User: A cysteine sits in the binding site of this target, the ribosomal processing cysteine protease Prp from Bacillota. I have an 80-residue minibinder to go with it.

Target: MIKVQIKRNNKYITQIKIKGHAQFGEYGKDLVCAGVSAVATGICNTLAKKGFLEEKKCAIILKNGNIMIDVYENDEVMQVILETLVISLESFTEDYHQYIKITYEEE

Starting binder: SPFSFFGFDFPGLLDGASDEEVRELARPMARFLVRNLRSDEQKQRIIEILRESFEEAGADDFARRFIDELERLMRELRAQ

Structure prediction before any mutation:
Amino acid sequence: MIKVQIKRNNKYITQIKIKGHAQFGEYGKDLVCAGVSAVATGICNTLAKKGFLEEKKCAIILKNGNIMIDVYENDEVMQVILETLVISLESFTEDYHQYIKITYEEE
Amino acid sequence: SPFSFFGFDFPGLLDGASDEEVRELARPMARFLVRNLRSDEQKQRIIEILRESFEEAGADDFARRFIDELERLMRELRAQ
Repeated sequence: MIKVQIKRNNKYITQIKIKGHAQFGEYGKDLVCAGVSAVATGICNTLAKKGFLEEKKCAIILKNGNIMIDVYENDEVMQVILETLVISLESFTEDYHQYIKITYEEE
Repeated sequence: SPFSFFGFDFPGLLDGASDEEVRELARPMARFLVRNLRSDEQKQRIIEILRESFEEAGADDFARRFIDELERLMRELRAQ
């Protein structure tokens, strides 16, 4: 199961964690896992390309099966990019809730 | 890949996806955007970020196919 934790301060995303549970070979699971990996990787690369890591507005930490995005300074464009990741993950839960679960935390 | 989140070659898997597999990934997104977002401008901004993100993930062929199918499915849902 993929576990996602989203932290917000009011409307403002402050952290996204994505934790994978590697169980490849189940029906439909490889495709959902590929989709999640692609959108998460692409969003992380986009944040870097737009300079948000270099400007120290956010940080990305990658560990085996874990992605953590921490926000240090708000930026309107960065928040739309982060919200796109959240919307993508939320959309997967509607049809693939057996493979992905999202929890929310207010700070 | 430095972003091998689940330990497999997802760009290759995605670029090799059948039309049905692309549709199955796009369908929940199409439904979500139509049902939960009211602004066409907001939907278009999200779609462009998705296209760019898939391209930045190395899945350029998938990005084109996914966005085409996403937009087709959104049109179908609005016509209901």

How are changes to the binder judged?

Expert: Each mutant is compared with the best design so far. Structures and outcomes alike are computed, with a prediction model's assessment of the interface standing in for laboratory measurement.

User: What about E to D at position 21 with E to L at position 24?

Expert: The pair is predicted to be neutral and is not kept. In the binder's second helix, D21 retains the contact with target L31 and adds packing and a hydrogen bond with Y27. L24 also reaches L31, preserving its backbone hydrogen bond to target Y96. The extra contacts bring no evident gain.

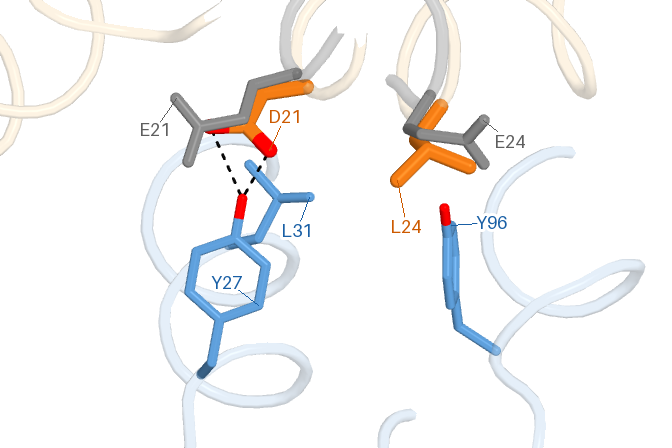
Binder substitutions E to D at 21 and E to L at 24 near target Y27, L31 and Y96, with old side chains gray, new ones orange and target residues blue. Only one of the repeated predictions is pictured each time, with dashes for its possible hydrogen bonds; the discussion ignores those that don't recur across predictions.

User: E to W at position 56?

Expert: This mutant underperforms in silico. E56, in the third helix, forms a salt bridge with target K49 and a backbone hydrogen bond to N45. Tryptophan merely rests against both, which probably fails to replace those polar interactions.

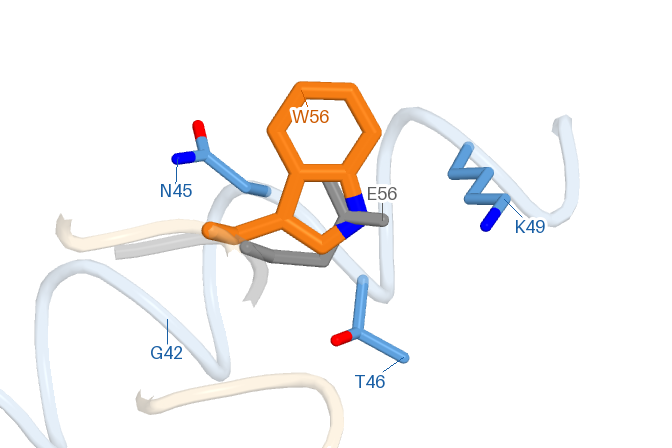
E to W at 56, beside target G42, N45, T46 and K49.

User: F to I at position 6?

Expert: It is predicted to be severely damaging. From the binder's opening loop, F6 contacts target I2, G20, C33, V36 and S37, whereas isoleucine reaches only H21. A shorter, branched side chain seems unable to fill the space around the cysteine as the ring does.

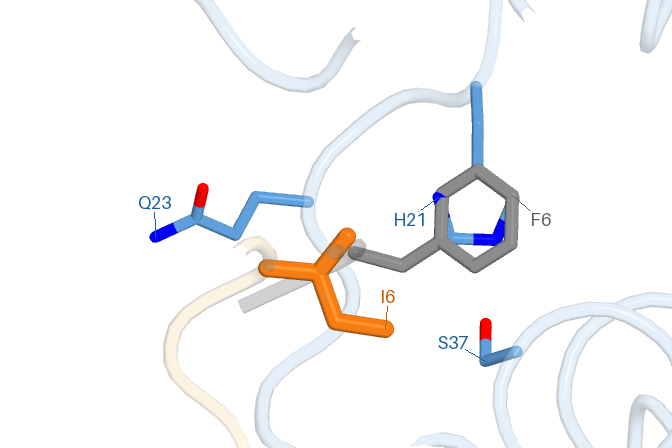
F to I at 6, with the old binder laid onto the new pose, near target H21, Q23 and S37.

User: F to Y at position 10 with I to V at position 46?

Expert: The mutant is inferior by the score. F10, in the first helix, covers target A34, S37, A38 and T41. Tyrosine hydrogen-bonds to T41 but leaves both alanines, perhaps because its hydroxyl displaces the ring. Position 46 only grazes target T84 and I87 either way, though its share cannot be separated.

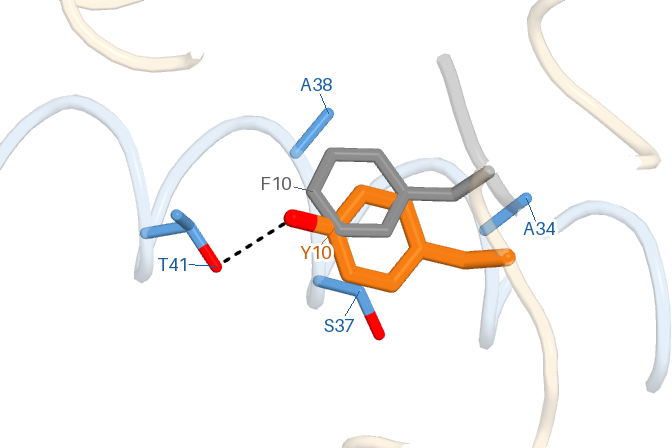
F to Y at 10, facing target A34, S37, A38 and T41.

User: E to L at position 21?

Expert: That is predicted to be strongly deleterious. E21 lies against target L31, so leucine might seem a natural partner, yet the mutant cannot be placed reliably on the target. Since aspartate was tolerated, the acidic group may matter, but there are no dependable contacts to show why.

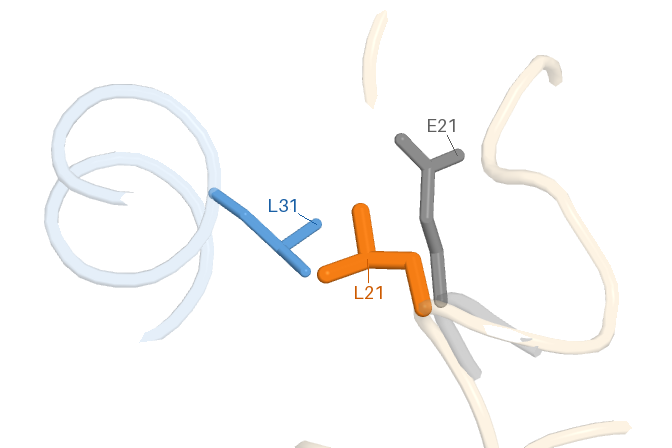
E to L at 21, with the mutant laid onto the earlier design's pose, beside target L31.

User: L to Y at position 13 with E to Y at position 21?

Expert: Together they underperform badly in silico. Binder L13 touches target A34, while the bulkier tyrosine finds no stable partner. Y21 still meets target L31 but lacks the charge. Either change could be responsible.

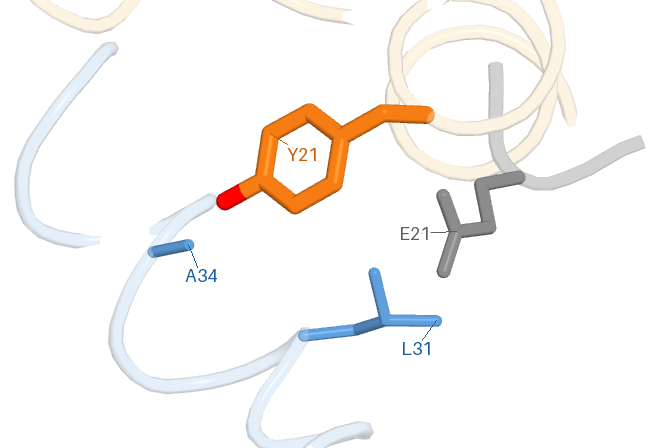
E to Y at 21, near target L31 and A34.

User: F to R at position 32?

Expert: This substitution is predicted to be beneficial and is carried forward. From the second helix, arginine preserves phenylalanine's packing on target I87, E90 and S91 and adds salt bridges to E90 and E94. A long chain with a positive tip appears well matched to this acidic helix. Elsewhere, binder R38 pairs with target E83, and binder E21 hydrogen-bonds to target Y27.

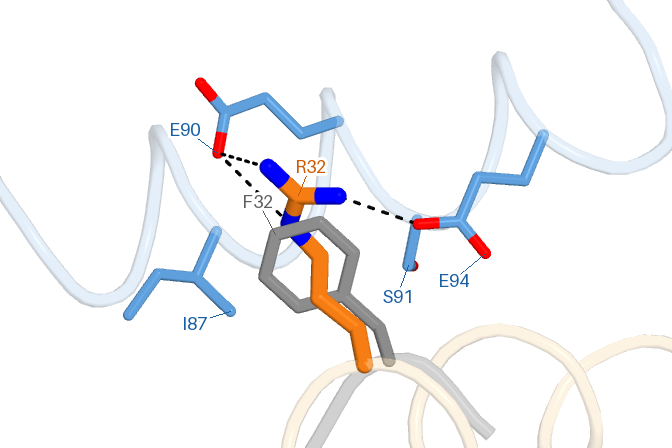
F to R at 32, against target I87, E90, S91 and E94.

User: F to L at position 6 with R to N at position 32?

Expert: The combination is predicted to be damaging. L6 keeps only target S37, giving up I2, G20 and C33. N32 hydrogen-bonds to target S91 and the backbone of I87, but both salt bridges disappear. Each loss plausibly contributes.

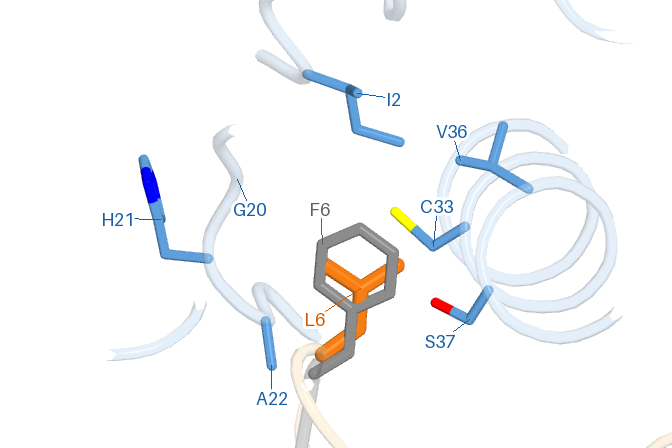
F to L at 6, among target I2, G20, H21, A22, C33, V36 and S37.

User: E to D at position 21, on its own?

Expert: It is predicted to be tolerated, and the best design so far keeps E21. Both acids hydrogen-bond to target Y27 and lie against Y27 and L31, suggesting that chain length matters little here.

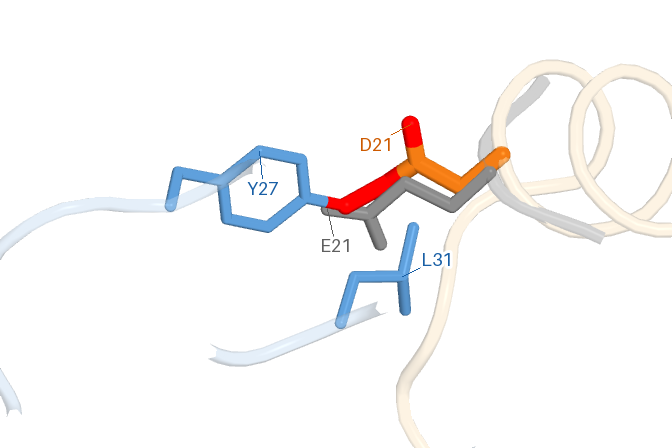
E to D at 21, beside target Y27 and L31.

User: R to Y at position 38 with I to E at position 49?

Expert: By the score, this mutant is inferior. In a binder loop, Y38 trades the salt bridge with target E83 for contact with I87. In the third helix, I49 covers target V80, I81 and T84, while glutamate retains only T84. A charge probably suits that hydrophobic patch poorly, although the two effects are entangled.

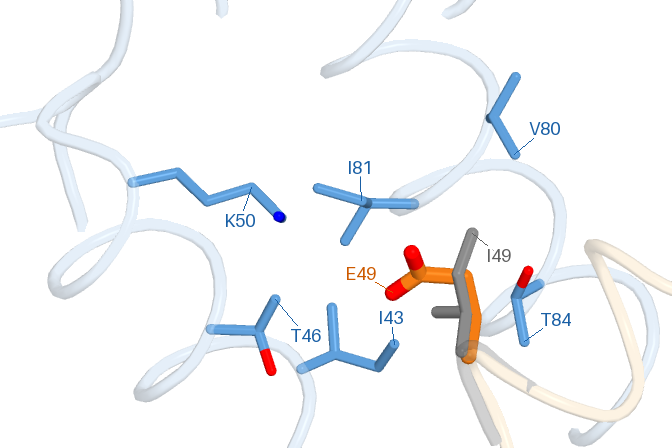
I to E at 49, near target I43, T46, K50, V80, I81 and T84.

User: L to A at position 14 with R to Q at position 32?

Expert: The predicted effect is highly deleterious. Alanine appears too short to maintain L14's contact with target A34, and binder F8 loses A34 too. Q32 hydrogen-bonds to target E90 and the backbone of S91 but cannot form salt bridges. Neither substitution can be blamed alone.

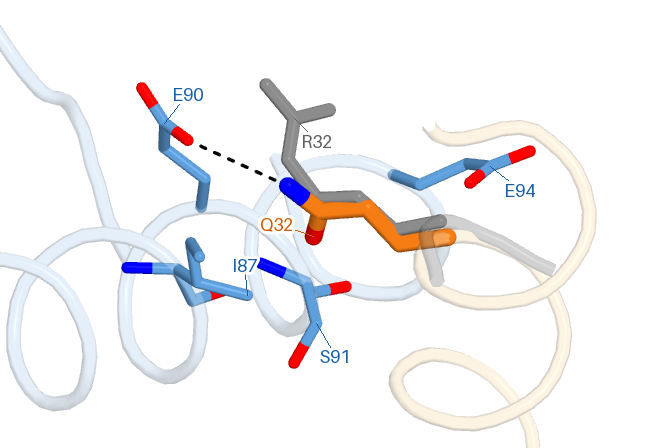
R to Q at 32, facing target I87, E90, S91 and E94.

User: L to D at position 13 with R to N at position 31?

Expert: This pair falls far behind in silico. L13 sits against target D30 and A34, R31 forms salt bridges with target E94 and D95, and neither replacement holds a lasting contact. Aspartate may be repelled by D30, while asparagine lacks arginine's reach and charge.

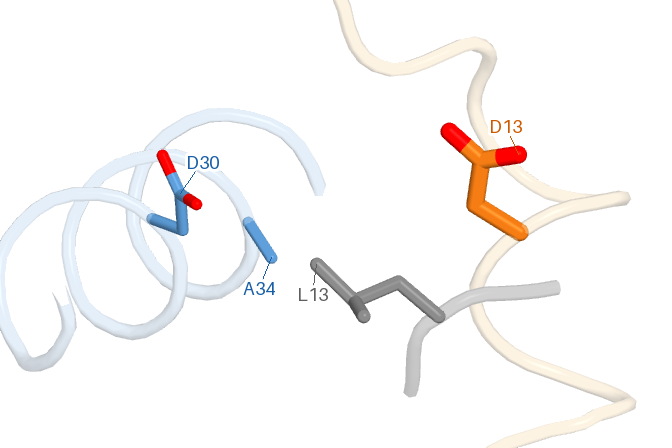
L to D at 13, near target D30 and A34.

User: F to R at position 10 with R to Q at position 32?

Expert: The mutant is far inferior by the score. R10 abandons the ring's whole patch on the target, A34, S37, A38 and T41, which offers no acid to pair with. Q32 only brushes the target's acidic helix. The loss probably draws on both changes.

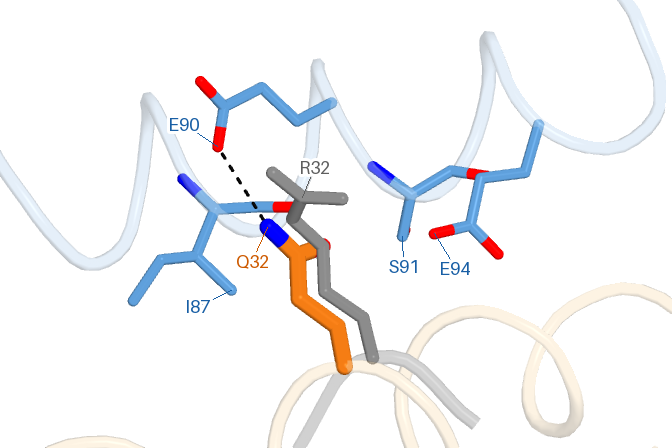
R to Q at 32, beside target I87, E90, S91 and E94.

User: I to S at position 49 with A to D at position 57?

Expert: They are predicted to be very damaging, and the binder shifts on the target. S49 leaves target V80, I81 and T84 for T46, and D57 loses alanine's fit against target A38 and T41. Polar groups may disrupt the third helix's close packing, and binder F8 and F10 lose contacts as well.

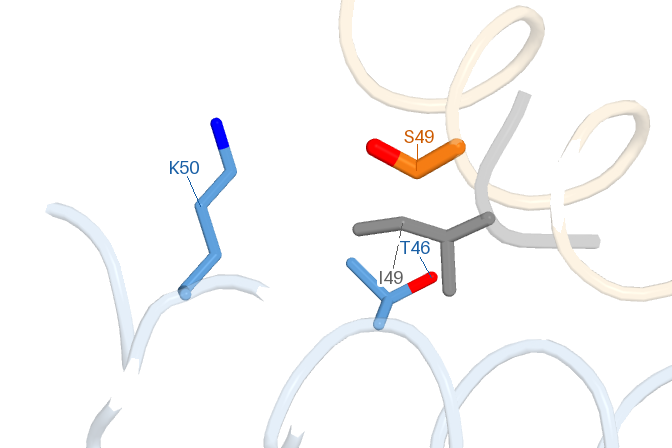
I to S at 49, with the old binder laid onto the new pose, near target T46 and K50.

User: S to F at position 4 with M to V at position 29?

Expert: This mutant outperforms in silico, and both substitutions are kept. S4 has no consistent contact, but F4 reaches target I18, S37, G65, N66 and I67, with a backbone hydrogen bond to G65. In the second helix, V29 keeps target S91 while giving up I87 and S88. The added aromatic packing is the likelier benefit, though no mutant isolates it.

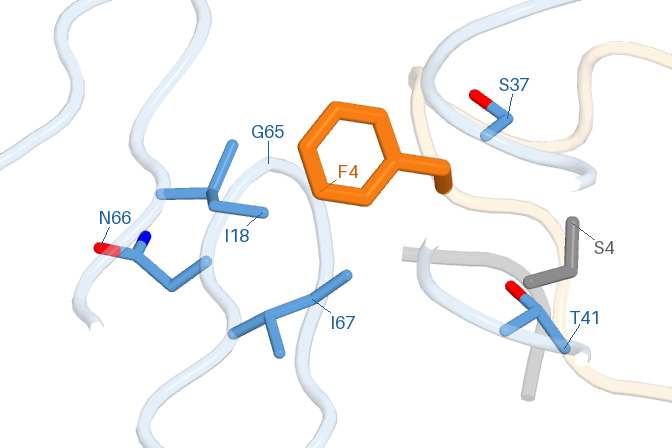
S to F at 4, among target I18, S37, T41, G65, N66 and I67.

User: I to L at position 49 with E to Q at position 56?

Expert: The prediction is neutral, so neither is adopted. Leucine covers the same target V80, I81 and T84. Q56 loses the salt bridge to target K49 but keeps the backbone hydrogen bond to N45 and packs against G42 and N45. That salt bridge therefore looks dispensable, at least in this pairing.

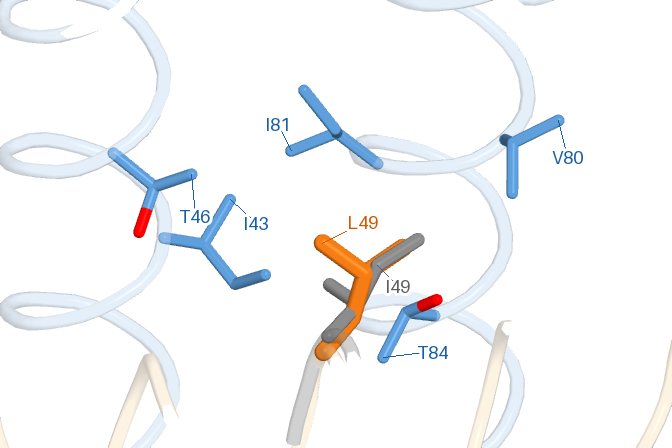
I to L at 49, against target I43, T46, V80, I81 and T84.

User: L to S at position 25?

Expert: It underperforms sharply in silico. L25, in the second helix, spans target L31 and F92, while serine scarcely reaches L31. The small polar side chain probably leaves a gap between those hydrophobic residues.

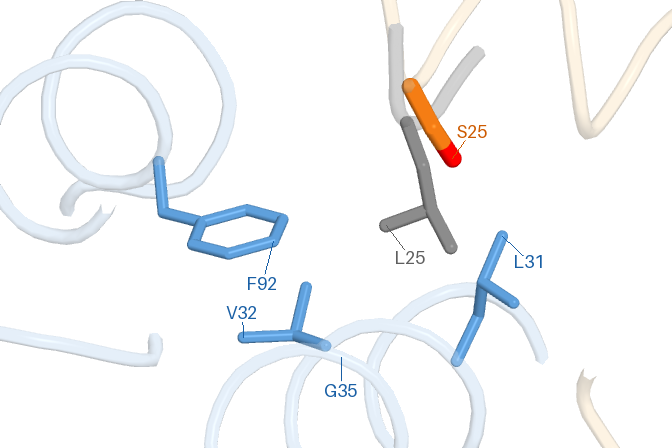
L to S at 25, near target L31, V32, G35 and F92.

User: D to N at position 15 with S to A at position 53?

Expert: The pair is predicted to be advantageous and is carried forward. Position 15 has no persistent target contact either way. A53 stays against target G42 and I43 but drops serine's hydrogen bond to T46. Alanine's helix preference and nonpolar methyl may help, but the contacts do not settle the cause.

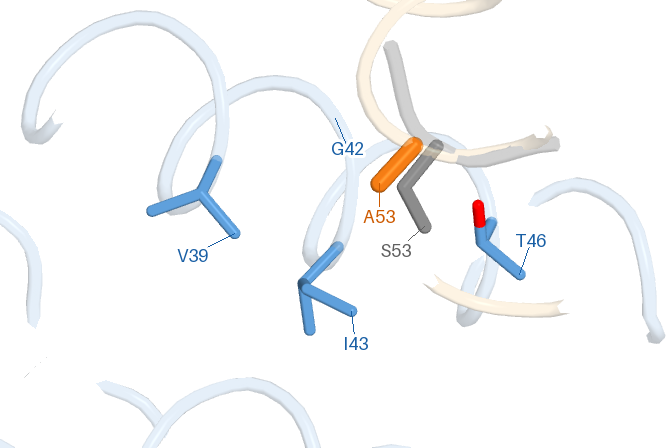
S to A at 53, beside target V39, G42, I43 and T46.

User: Which design is best overall, and what does this target want?

Expert: The best carries F4, N15, V29, R32 and A53. It is far superior to the start by the score and has a confidently predicted interface, although real binding is unknown.

Final binder: SPFFFFGFDFPGLLNGASDEEVRELARPVARRLVRNLRSDEQKQRIIEILREAFEEAGADDFARRFIDELERLMRELRAQ

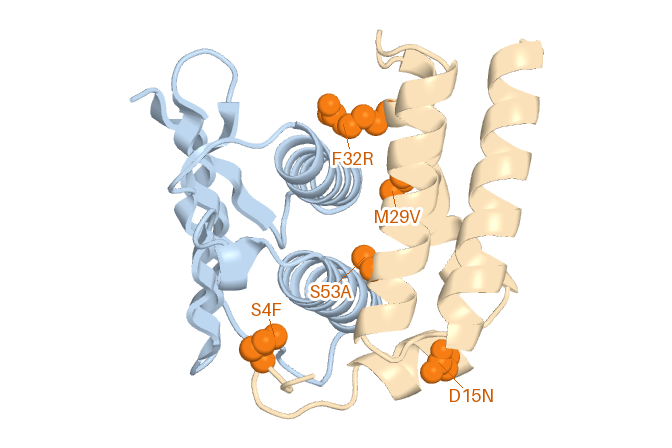
The final complex, with the target pale blue, the binder pale orange and side chains that differ from the start as orange spheres.

The predictions favor phenylalanines in and just after the binder's opening loop. F6 lies by target G20 and H21, and F10 covers A34 through T41. F4 contacts only target I67 in the final model, and F5 and F8, never varied, add packing around I18 and C33.

They also favor hydrophobic side chains on the binder's helices: leucines at 13 and 14 near target D30 to A34, leucine at 25 against L31 and F92, and isoleucine or leucine at 49 over V80, I81 and T84. Small alanines at 53 and 57 fit against target G42 and A38.

For polar contacts, they favor binder arginines at 31 and 32 facing target E90, E94 and D95, and either acid at 21 beside Y27. Much of this evidence comes from paired substitutions. The clearest things to avoid are isoleucine at 6, leucine at 21, serine at 25 and tryptophan at 56, along with new charges on the hydrophobic contact surface.